# Substitutions in an antibody Fv against a DUF2267 protein

The target is a DUF2267 domain-containing protein from *Pseudonocardia* sp.

Target sequence: MDYQDFLKTVQQVAGNPGGHQIEHVACFTLQTLARRISKGETEDLAPRLPEELRSCIEYAGPPEKFDLDDFLQRLQEHLGVDRRVAEKVAKGTFAALWRAGTKEYTDMRAELPEDFQPLLDEAIGVTS

Starting Fv, with its heavy and light chains each numbered sequentially: VH: EVKLEESGGGLVQPGGSMKLSCVASGITFTDYAMSWVRQSPEKGLEWVAEINKKANDYATHYAASVKGRFTISRDDSKSSVYLQMNNLRPEDTGIYYCTTLRVEIYIIDYWGQGTSLTVSS VL: DIVLTQSPASLAVSLGQRATISCRASESLNLASQLGFNWFQQRPGQPPKLLIYAVSNLYSGVPARFSGSGSGTDFSLNIHPMEEDDTAMYFCQQGFKYPLTFGGGTKLEIK

Predicted starting complex, target first:
């Protein structure tokens, strides 16, 4: 999946969140995901991303333990948006990840808590 | 209202030691990483040290110019962060600001008023 | 270390006009590094305060006449229209990679 197709997928779902540049929106969302999942999983996801976004899935620290509410709170604070918009940003980024690598998406979601799973299912449905 | 109050600055001779303190109020202190940033006419703003929150194992980072001489620490029960400074040099002279860090979004958002340190013979 | 070089060192701008401050990074900042690219204002006798984060995002309470842009090595802070309260030092800063680094500052004043 090339860079423009990845960003188009994110933007089709997320719209124009807070007037921010869509590449920074996608990158912050990927960075927040990278803090939550294992290093093995970020290393498996990175080759599936467009080259421009590979640094966004890198995280050198130990995985943090947080739930979906905290994930969305970080997006809300970064973008200055409400929870509904933050959910669209997350869903759009997950939809683009699904398109980039369905196996790697499936492995990633197995590491996430149960409360993430409905949103991850919705993201797959965006492309159906 | 968020307030960060630094103390412990002053005049010290080269080779001496000093400990800075910072007390935070108006925030949930345990949710923040903390840092020290210094300012001088010669070097401008210079990040000095950082200590992360408990959730990140209190991980520390130091500027190369102070590593091995300065130690950052925190006491969550007192909402306080400290900077122990040993083997002080004239180049360490400046105003020292206590700051909060939101490391997950890469910002320094709250700053104290600063405390002055002068390292001079 | 990422070195941030600001220009000009000093700038005088008439009330109501546009002020533009530039910051050049010593290496190209990828998208992840840009998430930690920030601007600070420091009025005389005060500590710095955050204006803009992640290149272009206004911090809470910052007026819309402030804006940020840039990518790669070249970043800009814009102030339009210039007001008297904008007389201050301005610093760019990167907070993504250790050590965290600041630009050398730009003094902005009314012409």
């Amino acid at each position: 999946m090339d860079y423009q197709d990845f960003l188009k997928t994110v933007q089709q779902v997320a719209g124009n969140p807070g007037g921010h540049q869509i590449e920074h929106v996608a990158c912050f969302t990927l960075q927040t995901l990278a803090r939550r999942i294992s290093k093995g999983e970020t290393e498996d996801l990175a080759p599936r991303l467009p080259e421009e976004l590979r640094s966004c899935i890198e995280y050198a620290g130990p995985p943090e333990k947080f739930d979906l509410d905290d994930f969305l709170q970080r997006l809300q604070e970064h973008l200055g948006v409400d929870r509904r918009v933050a959910e669209k940003v997350a869903k759009g980024t997950f939809a683009a990840l699904w398109r980039a690598g369905t196996k790697e998406y499936t492995d990633m979601r197995a590491e996430l808590p149960e409360d993430f799973q409905p949103l991850l299912d919705e993201a797959i449905g965006v492309t159906s | 209202e968020v307030k960060l109050e630094e103390s412990g600055g002053g005049l010290v001779q080269p080779g001496g030691s000093m400990k800075l303190s910072c007390v935070a109020s108006g925030i949930t202190f345990t949710d923040y990483a903390m840092s020290w940033v210094r300012q001088s006419p010669e070097k401008g703003l210079e990040w000095v040290a950082e200590i992360n929150k408990k959730a990140n194992d209190y991980a520390t980072h130091y500027a190369a110019s102070v590593k091995g001489r300065f130690t950052i620490s925190r006491d969550d029960s007192k909402s306080s962060v400290y900077l122990q400074m040993n083997n002080l040099r004239p180049e360490d002279t400046g105003i020292y600001y206590c700051t909060t860090l939101r490391v997950e979004i890469y910002i320094i958002d709250y700053w104290g008023q600063g405390t002055s340190l002068t390292v001079s013979s | 270390d990422i070195v941030l070089t600001q220009s000009p060192a000093s700038l005088a701008v008439s009330l109501g006009q546009r002020a533009t401050i530039s910051c050049r990074a010593s290496e190209s900042l990828n998208l992840a590094s840009q998430l930690g690219f920030n601007w600070f204002q420091q009025r005389p006798g005060q500590p710095p305060k955050l204006l803009i984060y992640a290149v272009s995002n206004l911090y809470s309470g910052v007026p819309a006449r402030f804006s940020g842009s840039g990518s790669g090595t070249d970043f800009s802070l814009n102030i339009h229209p210039m007001e008297e309260d904008d007389t201050a030092m301005y610093f760019c800063q990167q907070g993504f990679k250790y050590p965290l680094t600041f630009g050398g500052g730009t003094k902005l004043e009314i012409k």

Every structure and binding effect here is a computed prediction, plausible but not measured.

## 1. Light A32→K

Light A32, in CDR-L1, rests against target S55. Our calculations indicate that lysine here strongly disfavors complex formation, so the starting design remains the template.

The candidate cannot be placed reliably on the target, which leaves its contacts unknown. A long, charged side chain may simply not fit where a methyl group sits.

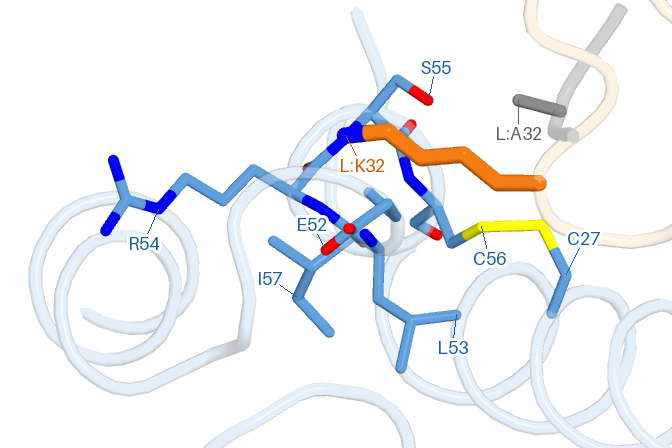
Light A32→K laid onto the template's pose, with the old side chain in gray, the new one in orange and target residues, including C27, S55 and C56, in blue. Dashes in these pictures mark polar contacts in a single prediction; the text follows the consensus of the predictions, so the two can differ.

## 2. Light Q34→A

Light Q34, also in CDR-L1, lies against target H24 and hydrogen-bonds to it. Computed binding is weaker with alanine, and the glutamine stays.

Alanine makes no lasting contact with the target, and light L31 also loses its contact with target Y3. Glutamine probably supplies both the reach and the polar group needed to engage the histidine.

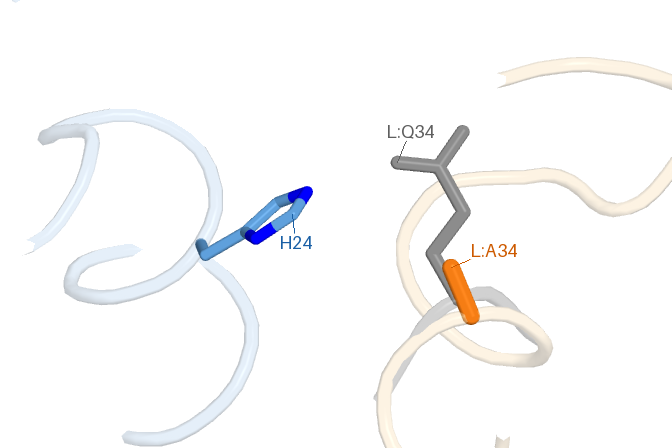
Light Q34→A beside target H24.

## 3. Light Y53→L and light F96→W

The framework residue light Y53 leans on target H78 and hydrogen-bonds to its backbone, while light F96, in CDR-L3, only grazes target Q31. Benchmarked against the template, this candidate ranks higher for predicted binding, and both substitutions are carried forward.

Light W96 now lies against target Q31, whereas light L53 hardly reaches target H78. Light N57 takes over the bond to that histidine's backbone, and heavy Y106 loses its hydrogen bond to target Q31. The larger indole ring may fill space better, but neither substitution is tested alone, so neither can take the credit.

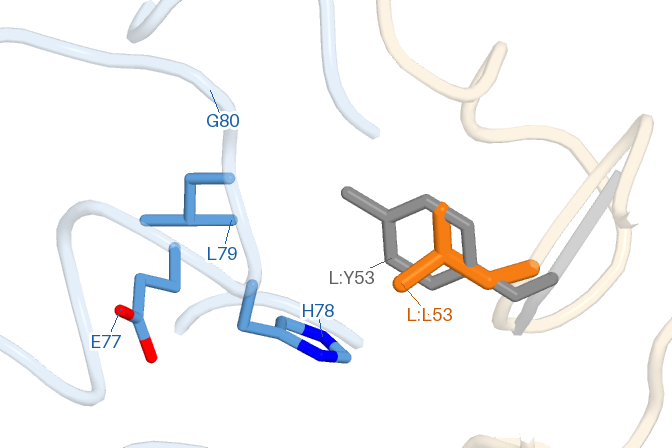
Light Y53→L near target E77, H78 and L79.

## 4. Heavy E104→D

Heavy E104, in CDR-H3, sits against target R74. Aspartate keeps the charge and removes one methylene. The calculations indicate that this disfavors complex formation, and the template is unchanged.

Yet heavy D104 forms a salt bridge with target R74, heavy Y106 gains contact with target F28, and light L53 settles against target H78. These gains do not explain the result. A new salt bridge is no guarantee of a better design.

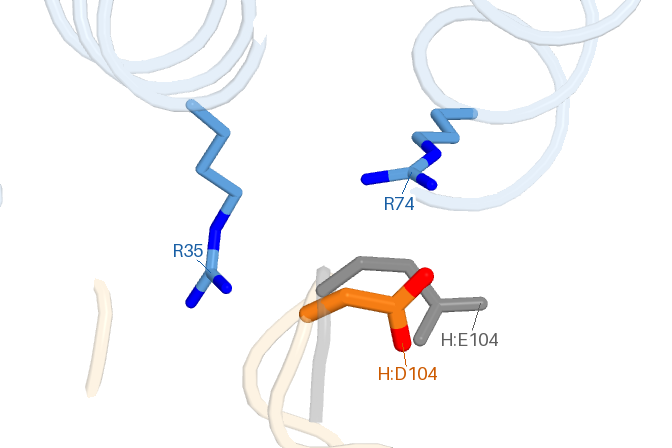
Heavy E104→D with target R35 and R74.

## 5. Heavy V103→I and light L35→I

Heavy V103, in CDR-H3, hydrogen-bonds through its backbone to target R35. Light L35, in CDR-L1, nestles against C27, F28 and Q31 on a target helix. Computed binding for the pair is much weaker, and neither substitution is kept.

No dependable model of the complex emerges. Isoleucine branches closer to the backbone than leucine and may fit the helix poorly, but the extra bulk at heavy 103 could also be responsible.

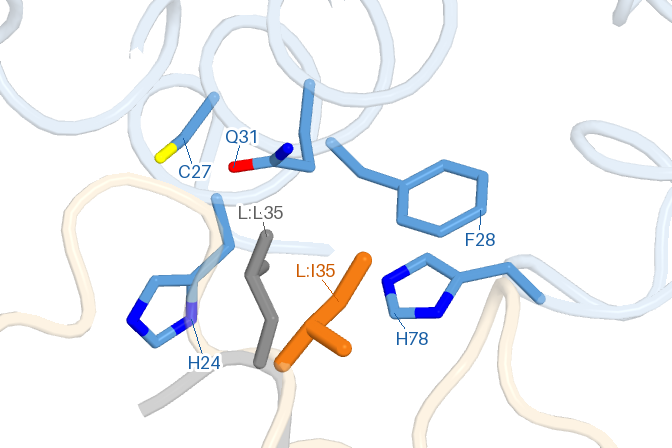
Light L35→I laid onto the template's pose, near target C27, F28 and Q31.

## 6. Heavy L101→T

Heavy L101 belongs to CDR-H3 but has no persistent contact with the target. Set against the template, the threonine candidate ranks higher for predicted binding and becomes the new template.

Threonine has no persistent contact either, so the interface offers no explanation. A smaller, more polar residue might help the loop adopt its bound shape, though that is conjecture.

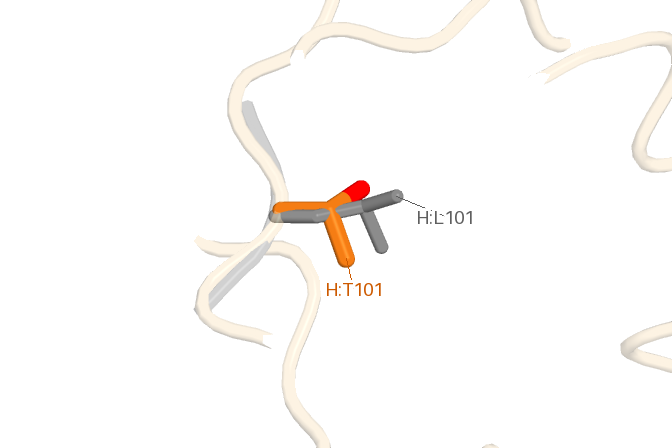
Heavy L101→T, with no target residue close enough to be drawn.

## 7. Light N30→K and light N57→E

Light N30, in CDR-L1, hydrogen-bonds to target S55. Light N57, in CDR-L2, lies against target H20 and hydrogen-bonds both to it and to the backbone of target H78. Our calculations indicate that the two substitutions together strongly disfavor complex formation, so both asparagines stay.

Light K30 only brushes target S55. Light E57 keeps the interactions with target H20 and reaches target L79, but loses the backbone bond. Heavy I105 and light L35 gain contacts with target H78, including a hydrogen bond from the light L35 backbone. The two lost bonds may outweigh these gains, though the cost cannot be divided between the substitutions.

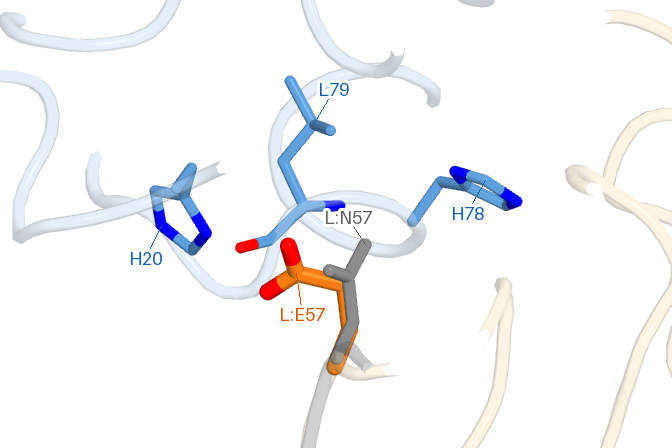
Light N57→E with target H20, H78 and L79.

## 8. Heavy I105→E

Heavy I105, in CDR-H3, presses against target F28 and R74. With glutamate, computed binding is far weaker, and the candidate is set aside.

Its placement on the target is too uncertain to read contacts from. The nearby arginine might seem to invite an acid, but burying a carboxylate against phenylalanine probably costs more than any charge pairing returns.

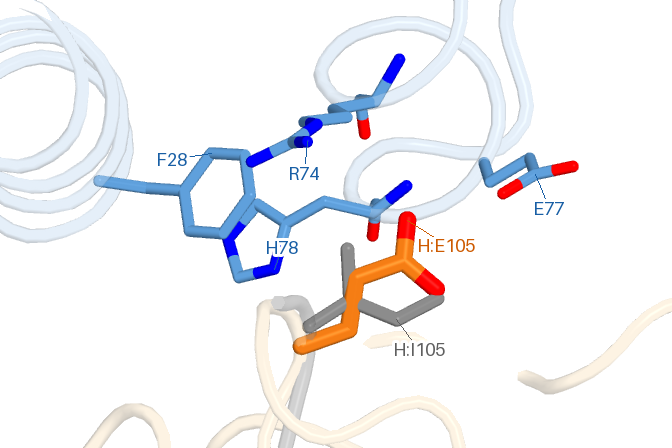
Heavy I105→E laid onto the template's pose, with target F28, R74, E77 and H78.

## 9. Light L35→P

Proline replaces the leucine that touches target C27, F28 and Q31. Compared with the template, this candidate ranks far lower for predicted binding and is dropped.

The Fv adopts a different pose, in which light P35 has no stable contact with the target. Proline shortens the hydrophobic side chain and restricts the backbone, so it likely disturbs both the packing and the shape of CDR-L1.

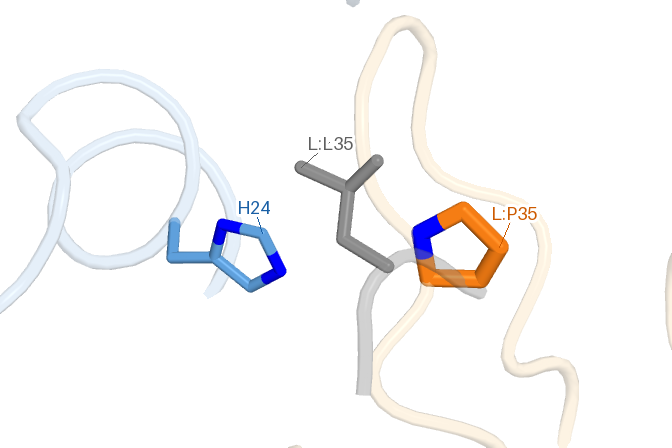
Light L35→P near target H24, with the earlier binder laid onto the new pose.

## 10. Light N57→D

Light N57, the hydrogen-bond partner of target H20 and of the target H78 backbone, now changes alone. The calculations indicate that aspartate strongly disfavors complex formation, and the template stands.

Light D57 retains its contacts with target H20 but loses the backbone bond, as glutamate does in candidate 7. Asparagine's amide can donate a hydrogen bond to a backbone carbonyl, which neither carboxylate can. The missing donor is a likely cause, and the added charge may contribute.

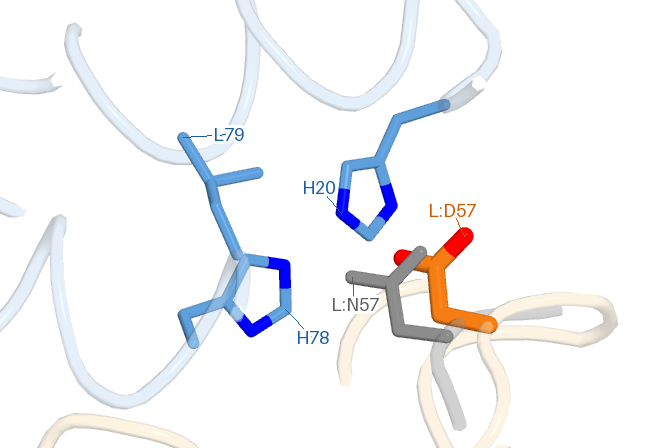
Light N57→D with target H20, H78 and L79.

## 11. Heavy N56→V and light L31→F

Heavy N56, in CDR-H2, makes only glancing contact with target E64, while light L31, in CDR-L1, rests on target E23 and C27. Binding is computed to be much weaker for this candidate, and neither substitution goes forward.

There is no trustworthy pose to inspect. A rigid phenyl ring could crowd the target helix, but an effect of valine on CDR-H2 cannot be excluded.

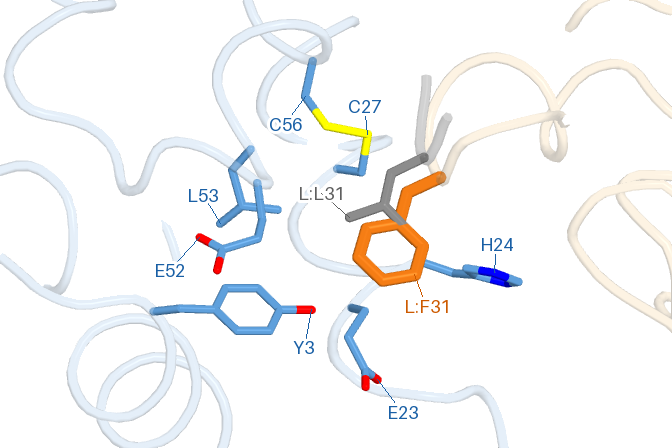
Light L31→F among target residues including Y3, E23 and C27.

## 12. Heavy E104→I

The glutamate lying against target R74 becomes a branched hydrophobic residue. Benchmarked against the template, the candidate ranks far lower for predicted binding, so glutamate is retained.

Heavy I104 touches target T32, R35 and R74, while heavy I105 gains target H78 and light L35 gains target H24. However, two hydrogen bonds disappear: heavy Y106 to target R35, and light N57 to the target H78 backbone. Light W96 also loses its packing with target Q31. The added contacts seem to come at the expense of more useful ones, and removing an acid near two arginines may cost something too.

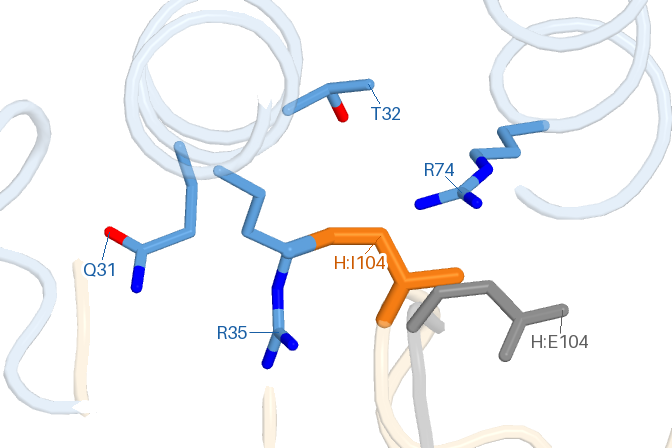
Heavy E104→I with target Q31, T32, R35 and R74.

## 13. Light A32→L

The alanine against target S55 is exchanged for a larger residue, this time uncharged. Our calculations indicate that leucine strongly disfavors complex formation, and it is not adopted.

Light L32 touches target S55 and Q31, but light L35 and light W96 both lose their hold on that glutamine. Leucine appears to displace its neighbors, which suggests that size also contributes to the lysine result.

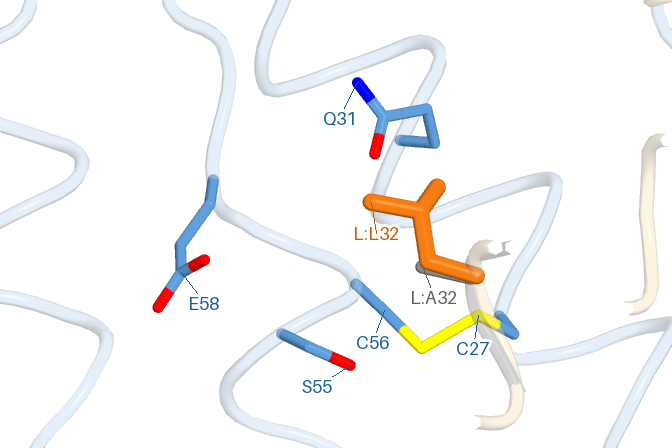
Light A32→L near target C27, Q31, S55 and C56.

## 14. Heavy I105→L

The isoleucine against target F28 and R74 is swapped for its isomer. Computed binding is tighter with leucine, and this candidate becomes the template.

Heavy L105 keeps both contacts and adds target E77, while heavy Y106 regains its hydrogen bond to target Q31. Taken with the glutamate result, this suggests a site that prefers a hydrophobic side chain, with leucine's branching giving the closer fit.

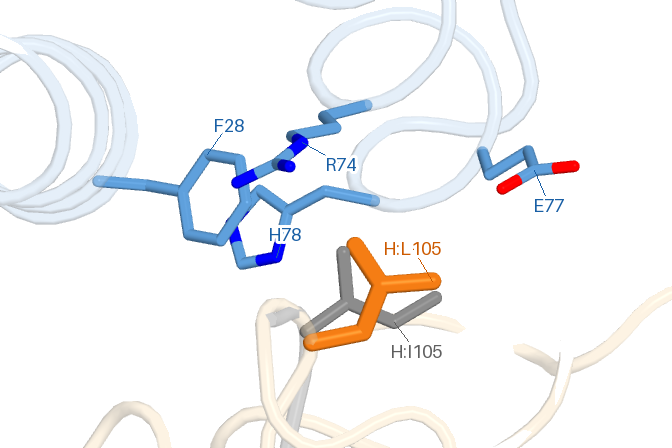
Heavy I105→L with target F28, R74, E77 and H78.

## 15. Light A32→N

In the current template, light A32 touches target S55 and C56. Set against it, the asparagine candidate ranks lower for predicted binding, and alanine stays.

Light N32 lies against target S55 and hydrogen-bonds to its backbone, but no longer meets target C56. The hydrogen bonds from light N30 to target S55 and from heavy Y106 to target Q31 are lost. Again, a larger residue here seems to unsettle the contacts around it.

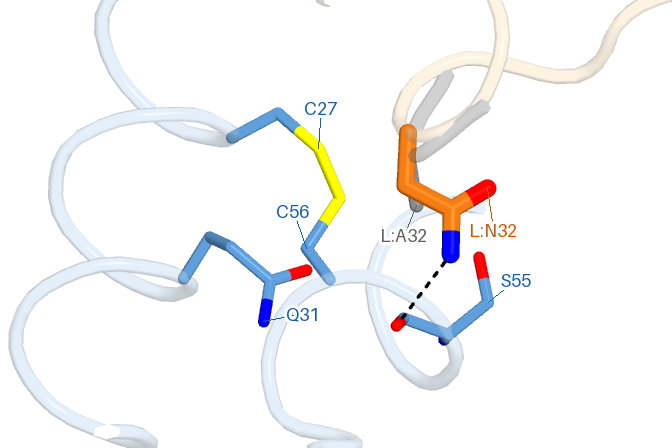
Light A32→N with target C27, Q31, S55 and C56.

## What the target wants from a binder

The best design is candidate 14, which carries light Y53→L, light F96→W, heavy L101→T and heavy I105→L. Its predicted binding is far better than that of the starting Fv, and its interface is modelled with confidence.

Final sequence: VH: EVKLEESGGGLVQPGGSMKLSCVASGITFTDYAMSWVRQSPEKGLEWVAEINKKANDYATHYAASVKGRFTISRDDSKSSVYLQMNNLRPEDTGIYYCTTTRVELYIIDYWGQGTSLTVSS VL: DIVLTQSPASLAVSLGQRATISCRASESLNLASQLGFNWFQQRPGQPPKLLILAVSNLYSGVPARFSGSGSGTDFSLNIHPMEEDDTAMYFCQQGWKYPLTFGGGTKLEIK

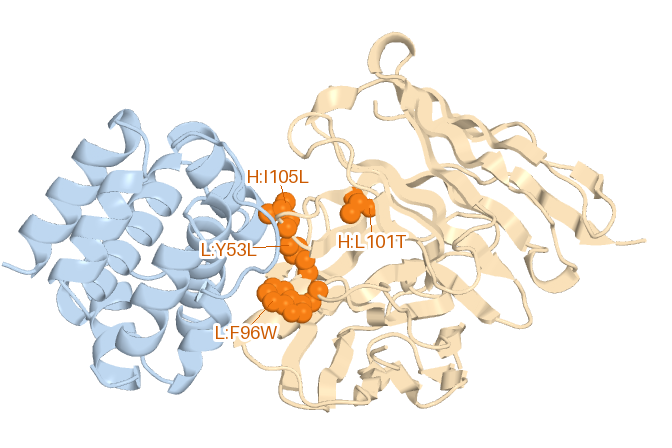
The whole final complex, with the target in pale blue, the binder in pale orange and the side chains that differ from the start as orange spheres.

CDR-H3 and CDR-L1 carry most of the modelled interface. The predictions favor leucines at heavy 105 and light 35, both against target F28, with light L31 beside target C27. Around them lie polar contacts: heavy R102 pairs with target E77, heavy Y106 bonds to target Q31 and R35, and the heavy V103 backbone bonds to the same arginine. Heavy R102 and Y106 are never varied, so their value is inferred from structure alone.

The predictions also favor neutral amides facing the target's histidines, with light Q34 at target H24 and light N57 at target H20 and H78. Heavy 104 does best as glutamate and light 32 as alanine. Light L53 and W96 are favored as a pair, and heavy T101 is favored despite lacking a steady contact.

The substitutions to avoid, by these predictions, are larger residues at light 32, acids at light 57 or heavy 105, proline at light 35, alanine at light 34, and aspartate or isoleucine at heavy 104. Any new contact should be weighed against those it displaces.